# A minibinder against a Pseudomonadota four-helix bundle protein

The binder covers a mostly helical surface on a four-helix bundle protein from Pseudomonadota. The site includes the target's N-terminal methionine and a nonpolar patch of valine, proline, isoleucine, alanine and leucine, together with a tyrosine and several polar or charged side chains. Every structure and binding outcome here comes from computational prediction, not measurement.

Target sequence: MQLVEAVYRATASFPSDERLGLMAQMRRAAVSVPSNIAEGAARRSTSDYLRHLSFARGSLAELSTQLEIARRLGFHDSAADAELLDRTYARLNALIRSHERRIREPDVSSESPIPDPQSHA

Starting binder, 71 residues: SSGRPVRQIAAIMSVVSDDPEFIRRAERAGRLLDEGVDDDDEVRALARATAGGNPDLADVLFLVYRRVRRQ

Structure prediction before any mutation:
């Protein structure tokens, strides 16, 4: 929720003309992150969960672009907000990877790891 | 009493927060949602209690808790 607070604080200082445009979109993207995680965690299948986690990741990517637009237009510039966004992205990717691993390893781990060693994430 | 709301809130907080006091309040809200809190006024009260006096955060948490309740 630190990300949501940061976005609401950052957009509160936007020019009035941008409050209905960029501010509204950034706030919607910020809310979509926890909302999609909640929706995914309610799903019965791990595949559906991962789908909603991918939607949450898309909302973070959208927010990252919008925050960069705001910075370049001089509406808001905070290294701390950019770092918080990066940390949130890393945490979400870790959650996605943990659930992807559960799908791919339903059995004994006597086997070798993922077959393509050149194809790293 | 499936534990699903508690798990959902834990998943959210693992991504979007590192404040242990906030997480503890959110976990309490998750237990109450799991116990069958369904009325929008009660869900909003849980969101306010979690937010600790931040009205913007309470509004966002209301949307999140409402979704957790629906499933």
């Amino acid at each position: 929720m630190q990300l949501v607070e940061a976005v609401y604080r950052a957009t509160a200082s936007f020019p009035s003309d941008e409050r209905l445009g960029l501010m509204a979109q950034m706030r919607r993207a910020a809310v979509s992150v926890p909302s999609n995680i909640a929706e995914g965690a309610a799903r019965r299948s791990t595949s559906d969960y991962l789908r909603h986690l991918s939607f949450a990741r898309g909302s973070l990517a959208e927010l990252s672009t919008q925050l960069e637009i705001a910075r370049r237009l001089g509406f808001h510039d905070s290294a701390a907000d950019a770092e918080l966004l990066d940390r949130t992205y890393a945490r979400l990717n870790a959650l996605i990877r943990s659930h992807e691993r559960r799908i791919r390893e339903p059995d004994v781990s006597s086997e070798s790891p993922i077959p393509d060693p050149q194809s790293h994430a | 009493s499936s534990g699903r709301p508690v798990r959902q809130i834990a998943a959210i907080m693992s991504v979007v927060s590192d404040d242990p006091e906030f997480i503890r309040r959110a976990e309490r809200a998750g237990r109450l949602l799991d116990e069958g809190v369904d009325d929008d006024d009660e869900v909003r009260a849980l969101a306010r209690a979690t937010a600790g006096g931040n009205p913007d955060l309470a509004d966002v948490l209301f949307l999140v808790y409402r979704r957790v309740r629906r499933q």

Each candidate is made from, and compared with, the parent sequence, meaning the best design so far. Target residues are always labelled as such, and all others belong to the binder.

## p.Phe22Asp

Phe22, in binder helix 2, rests against target Met1. With aspartate here, predicted binding is much weaker, and no reliable binding mode emerges. A charge is probably a poor replacement for an aromatic ring beside methionine.

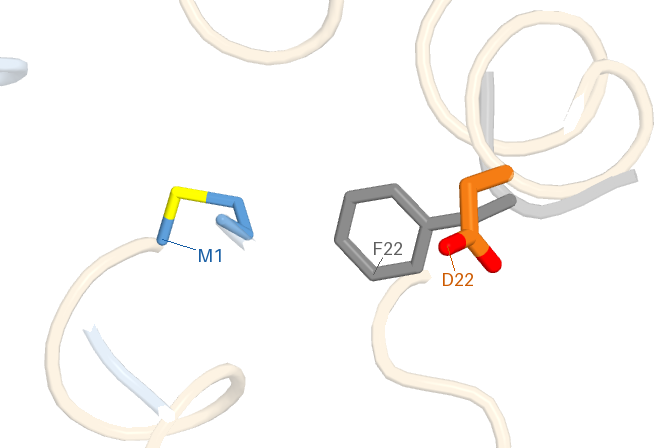
p.Phe22Asp overlaid on the parent pose near target Met1, with the old side chain gray, the new one orange and the target residue blue. Only one of the repeated predictions is pictured each time, with dashes for its possible hydrogen bonds; the description keeps to bonds found in a majority of the models.

## p.Met13Arg and p.Gln71Met

Met13 in helix 1 contacts target Met1, while the C-terminal Gln71 lies against target Ala42. The candidate comes out far behind in the prediction and cannot be placed with confidence. Arginine may disrupt the nonpolar surroundings of target Met1, but the two effects cannot be separated.

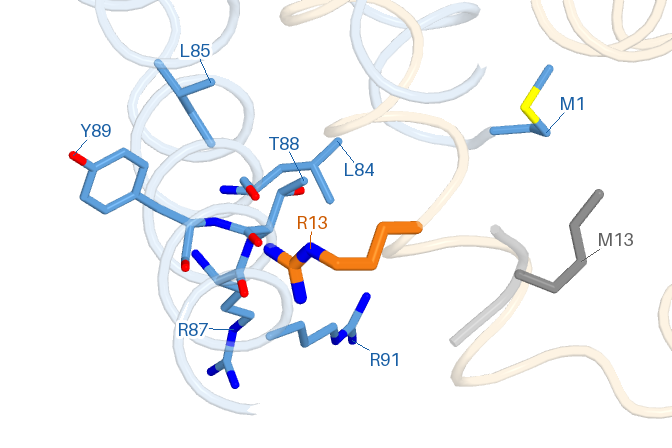
p.Met13Arg superimposed on the parent pose, with target Met1, Thr88 and Arg91.

## p.Asp18Glu

Asp18, in the loop after helix 1, hydrogen-bonds to target Gln2 and forms a salt bridge with target Arg91. Glutamate outperforms it in silico and enters the parent sequence. Glu18 pairs with target Arg87 as well as Arg91 and has a backbone hydrogen bond with target Gln2. The extra methylene likely brings both arginines within reach.

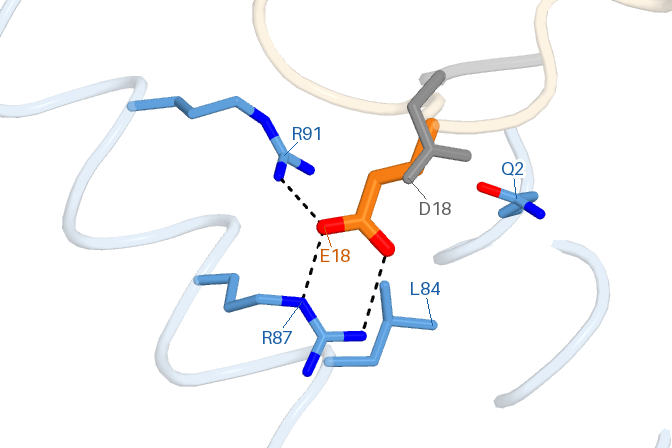
p.Asp18Glu with target Gln2, Leu84, Arg87 and Arg91.

## p.Val15Asn

Val15 in helix 1 nestles against target Ile37, Leu92 and Leu95, with a backbone hydrogen bond to target Arg91. Asparagine is computed to be highly unfavorable, leaving the binder's position uncertain. Burying an amide here probably costs hydration that these aliphatic neighbors cannot repay.

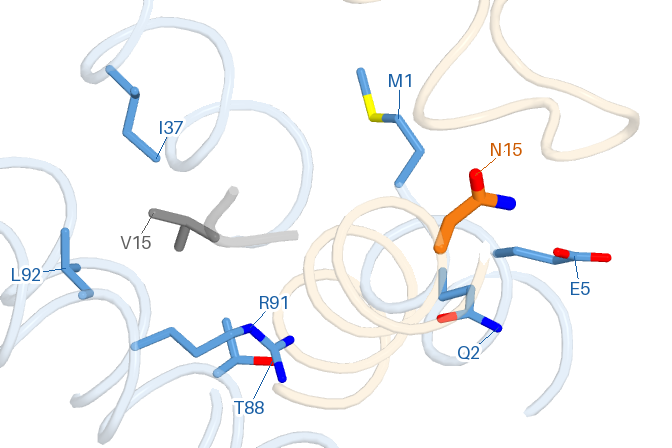
p.Val15Asn overlaid on the parent pose, with target Ile37, Arg91 and Leu92.

## p.Val64Leu

Val64 in helix 4 touches target Pro34 in the starting design but has no consistent contact in the parent sequence. Predicted binding is much stronger with leucine, which is carried forward. Leu64 reaches target Pro34, and Ser17 gains a hydrogen bond to the backbone of target Met1. The longer side chain may fill a gap and seat the binder better.

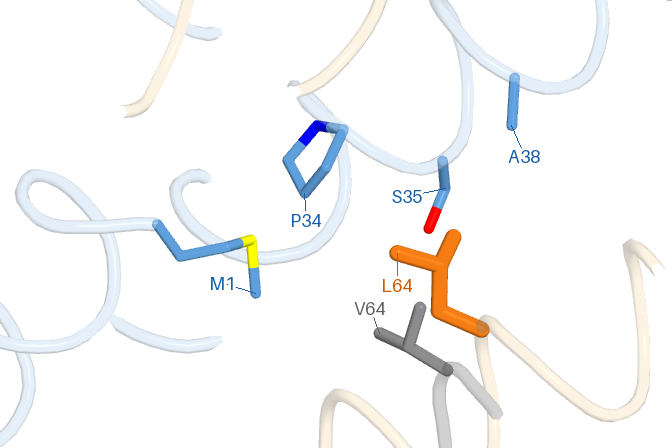
p.Val64Leu beside target Met1, Pro34, Ser35 and Ala38.

## p.Val15Arg

Val15 now sits against target Ile37 and Leu92 and retains its backbone bond to target Arg91. The arginine candidate underperforms severely in silico, with no dependable placement. A long cation seems ill suited to a nonpolar site next to a target arginine.

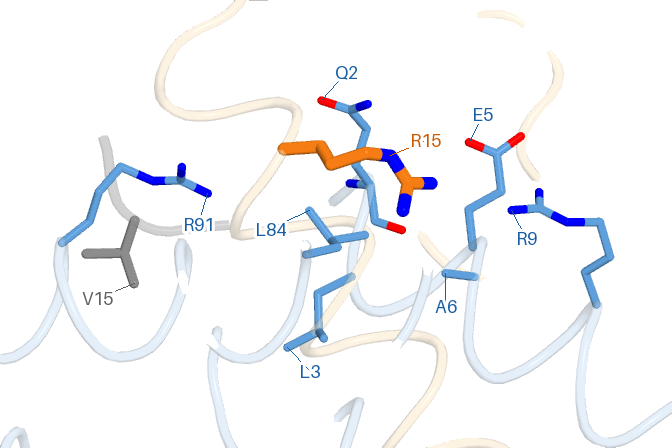
p.Val15Arg superimposed on the parent pose, with target Gln2, Glu5, Leu84 and Arg91.

## p.Asn54Ser

Asn54, in the loop before helix 4, hydrogen-bonds to target Glu5. Serine comes out behind in the prediction. It only grazes that glutamate, and the bond from Ser17 to target Met1 disappears. Serine is probably too short to span the gap.

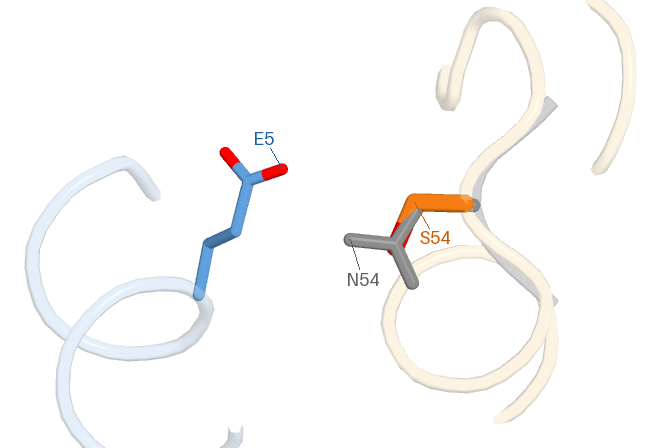
p.Asn54Ser near target Glu5.

## p.Val60Glu

Val60 in helix 4 meets target Val4, Tyr8 and Val31. Glutamate makes predicted binding much weaker. It hydrogen-bonds to target Tyr8 and still touches target Val31, but contact with target Val4 is lost, as is the Ser17 bond. The new hydrogen bond apparently cannot offset placing a charge on a hydrophobic patch.

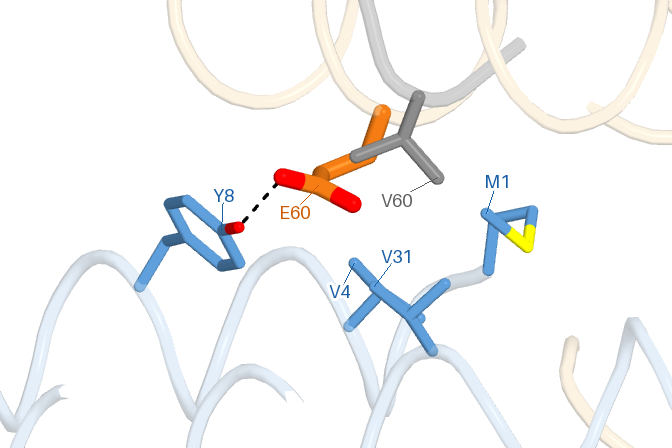
p.Val60Glu among target Met1, Val4, Tyr8 and Val31.

## p.Asp19Gly and p.Asp38Ala

Both aspartates lie in loops: Asp19 has a backbone hydrogen bond with target Gln2, whereas Asp38 has no lasting target contact. Together the substitutions are computed to be strongly unfavorable. The binder adopts a different pose, with Gly19 brushing target Thr88 and Ala38 still unengaged. Glycine may loosen the binding loop, although neither substitution is tested alone.

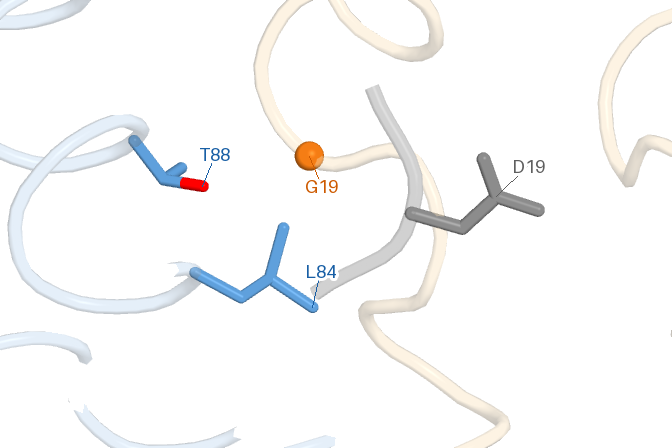
p.Asp19Gly with target Leu84 and Thr88, the parent binder overlaid on the new pose.

## p.Glu18Gln

Glu18 forms salt bridges with target Arg87 and Arg91. Its neutral counterpart, glutamine, falls far behind in the prediction. Gln18 hydrogen-bonds to target Arg87 and still lies along target Arg91, but the salt bridges vanish, along with hydrogen bonds from Val15, Ser17 and Gln71. Since the side chains are similar in size, charge is the likely difference.

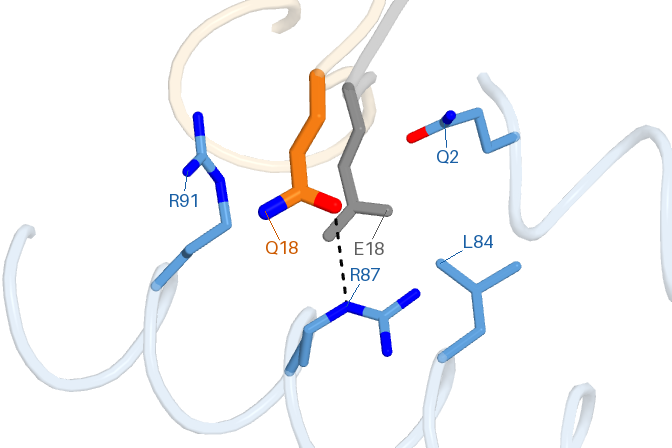
p.Glu18Gln with target Gln2, Leu84, Arg87 and Arg91.

## p.Val15Trp and p.Val60Met

Val15 contacts target Ile37 and Leu92, and Val60 contacts target Val4, Tyr8 and Val31. Enlarging both gives much weaker predicted binding and no trustworthy pose. Crowding by tryptophan is plausible, but methionine may also contribute.

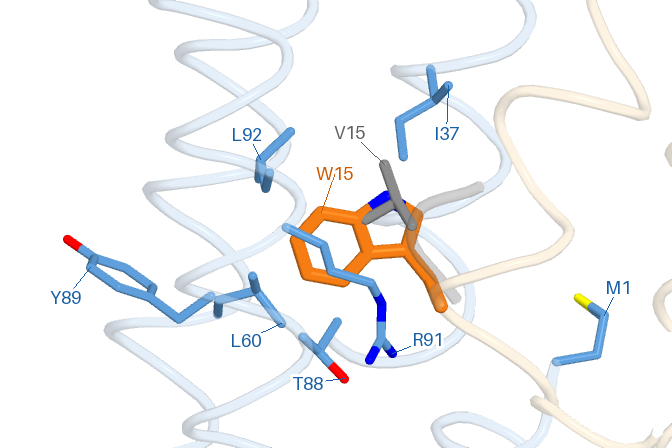
p.Val15Trp overlaid on the parent pose, with target Ile37, Thr88, Arg91 and Leu92.

## p.Gln71Tyr

In the parent sequence, Gln71 hydrogen-bonds to target Glu39. Tyrosine underperforms by a wide margin in silico. It rests on target Ala42 instead, while Ser17 loses its bond to target Met1 and Val60 leaves target Tyr8. Losing a polar contact at the edge may shift the wider interface.

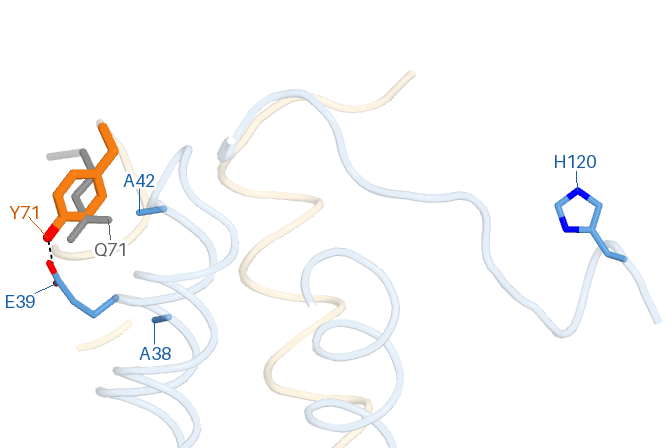
p.Gln71Tyr near target Ala38, Glu39 and Ala42.

## p.Asp56Pro and p.Arg67Lys

In helix 4, Asp56 leans on target Tyr8 and Arg67 forms a salt bridge with target Glu39. This pair of substitutions is computed to be unfavorable. Both contacts survive and Lys67 adds packing against target Ala38 and Glu39, though the Ser17 bond is lost. The local contacts do not explain the result or single out either substitution.

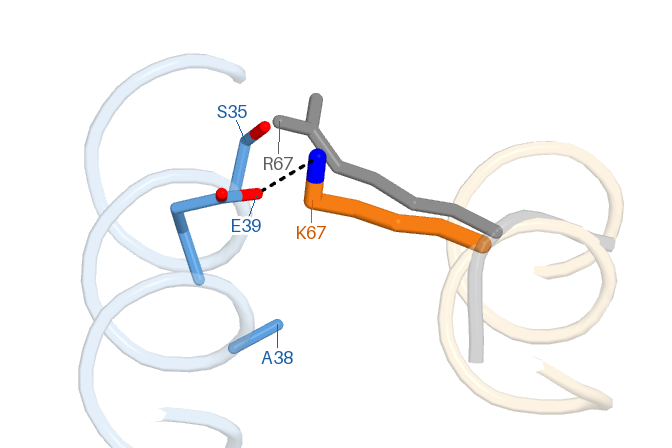
p.Arg67Lys beside target Ser35, Ala38 and Glu39.

## p.Glu18Gly and p.Asp56Phe

Glu18 engages target Gln2, Arg87 and Arg91, while Asp56 touches target Tyr8. The prediction puts this candidate far behind. Phe56 covers target Val4 and Tyr8, but Gly18 only skims target Gln2 and Arg91. The missing salt bridges are a likely cause, as with p.Glu18Gln, though the effect of Phe56 alone is unknown.

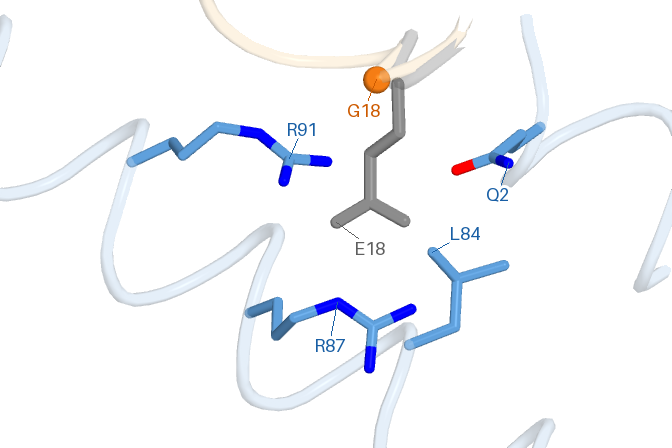
p.Glu18Gly with target Gln2, Leu84, Arg87 and Arg91.

## p.Ala11Tyr

Ala11 in helix 1 makes only glancing contact with target Ile37, Ala41 and Tyr49. With tyrosine, predicted binding is far weaker. The ring reaches target Leu95 and His99, but Arg4 and Gln8 leave target Ala42, and Gln8 loses its hydrogen bond to target Ala38. The added bulk may lever this end of the helix away.

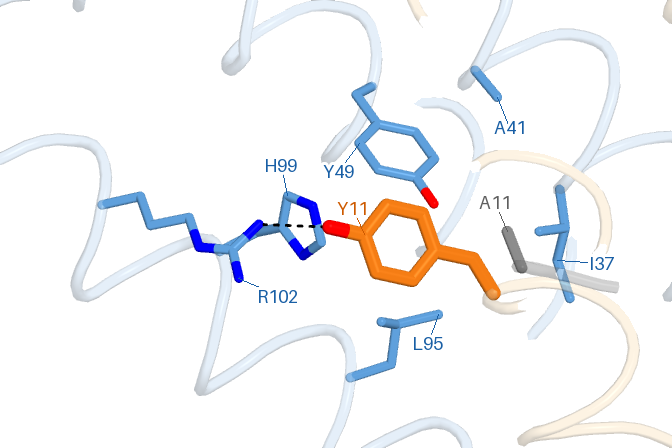
p.Ala11Tyr among target Ile37, Ala41, Tyr49, Leu95 and His99.

## p.Phe22Ile

Phe22 still lies against target Met1. Isoleucine is computed to be very unfavorable. It loses that contact and scarcely reaches target Glu5, and the Ser17 bond goes too. Taken with p.Phe22Asp, this suggests that the position needs the ring's reach and shape as well as hydrophobicity.

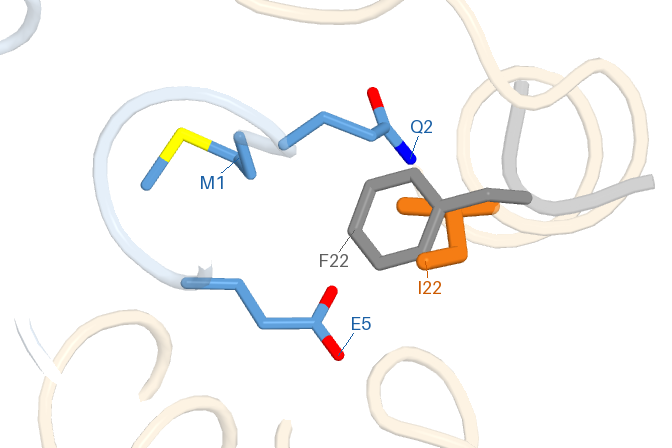
p.Phe22Ile near target Met1, Gln2 and Glu5.

## p.Gln8Ala and p.Ile12Val

In helix 1, Gln8 hydrogen-bonds to the backbone of target Ala38 and touches target Ala41 and Ala42, while Ile12 covers target Pro34, Ile37 and Ala38. The candidate comes out ahead in the prediction, and both substitutions are kept. Val12 retains the same partners, Ala8 only brushes target Ala38 and Ala41, and Arg4 leaves target Ala42. Smaller side chains might let the helix settle more comfortably, but the contacts do not explain the gain, and neither substitution can be credited alone.

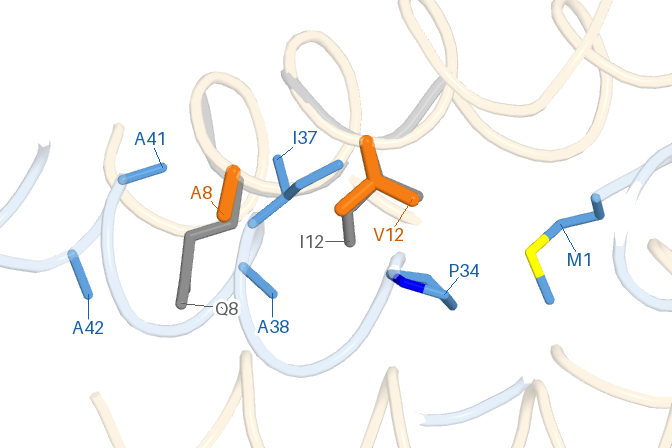
p.Gln8Ala and p.Ile12Val with target Pro34, Ile37, Ala38, Ala41 and Ala42.

## The resulting design

The best design carries p.Gln8Ala, p.Ile12Val, p.Asp18Glu and p.Val64Leu. It far outperforms the starting binder in silico, and its interface is predicted with confidence.

Final sequence: SSGRPVRAIAAVMSVVSEDPEFIRRAERAGRLLDEGVDDDDEVRALARATAGGNPDLADVLFLLYRRVRRQ

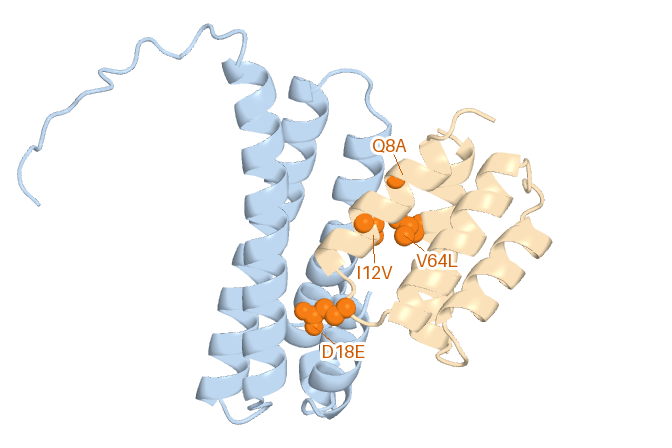
The final complex, with the target pale blue, the binder pale orange and the side chains that differ from the start as orange spheres.

## What this target wants from a binder

The predictions favor a nonpolar enclosure for target Met1, built from Met13, Val16, Phe22, Leu57, Val60 and Leu61, with the aromatic ring retained at position 22. Val16 and Ser17 also hydrogen-bond to the target's N-terminal backbone. Compact aliphatic side chains suit the neighboring patches: Val12 over target Pro34, Ile37 and Ala38, Val15 against target Ile37 and Leu92, and Val60 against target Val4 and Val31. Leucine is strongly preferred to valine at position 64, although its contact with target Pro34 is not evident in the final model. Small residues appear to suit positions 8 and 11, with Ala8 tested only alongside Val12.

Among the polar contacts, the predictions favor glutamate at position 18, with the length and charge to engage target Arg87 and Arg91. Arg67 and Gln71 partner target Glu39, and asparagine is preferred to serine at position 54.

The predictions argue against polar or charged side chains at positions 15, 22 and 60, tyrosine at 11 or 71, and loss of the negative charge at 18. Tryptophan at 15, arginine at 13 and glycine at 18 or 19 also look risky, though that evidence comes only from paired substitutions.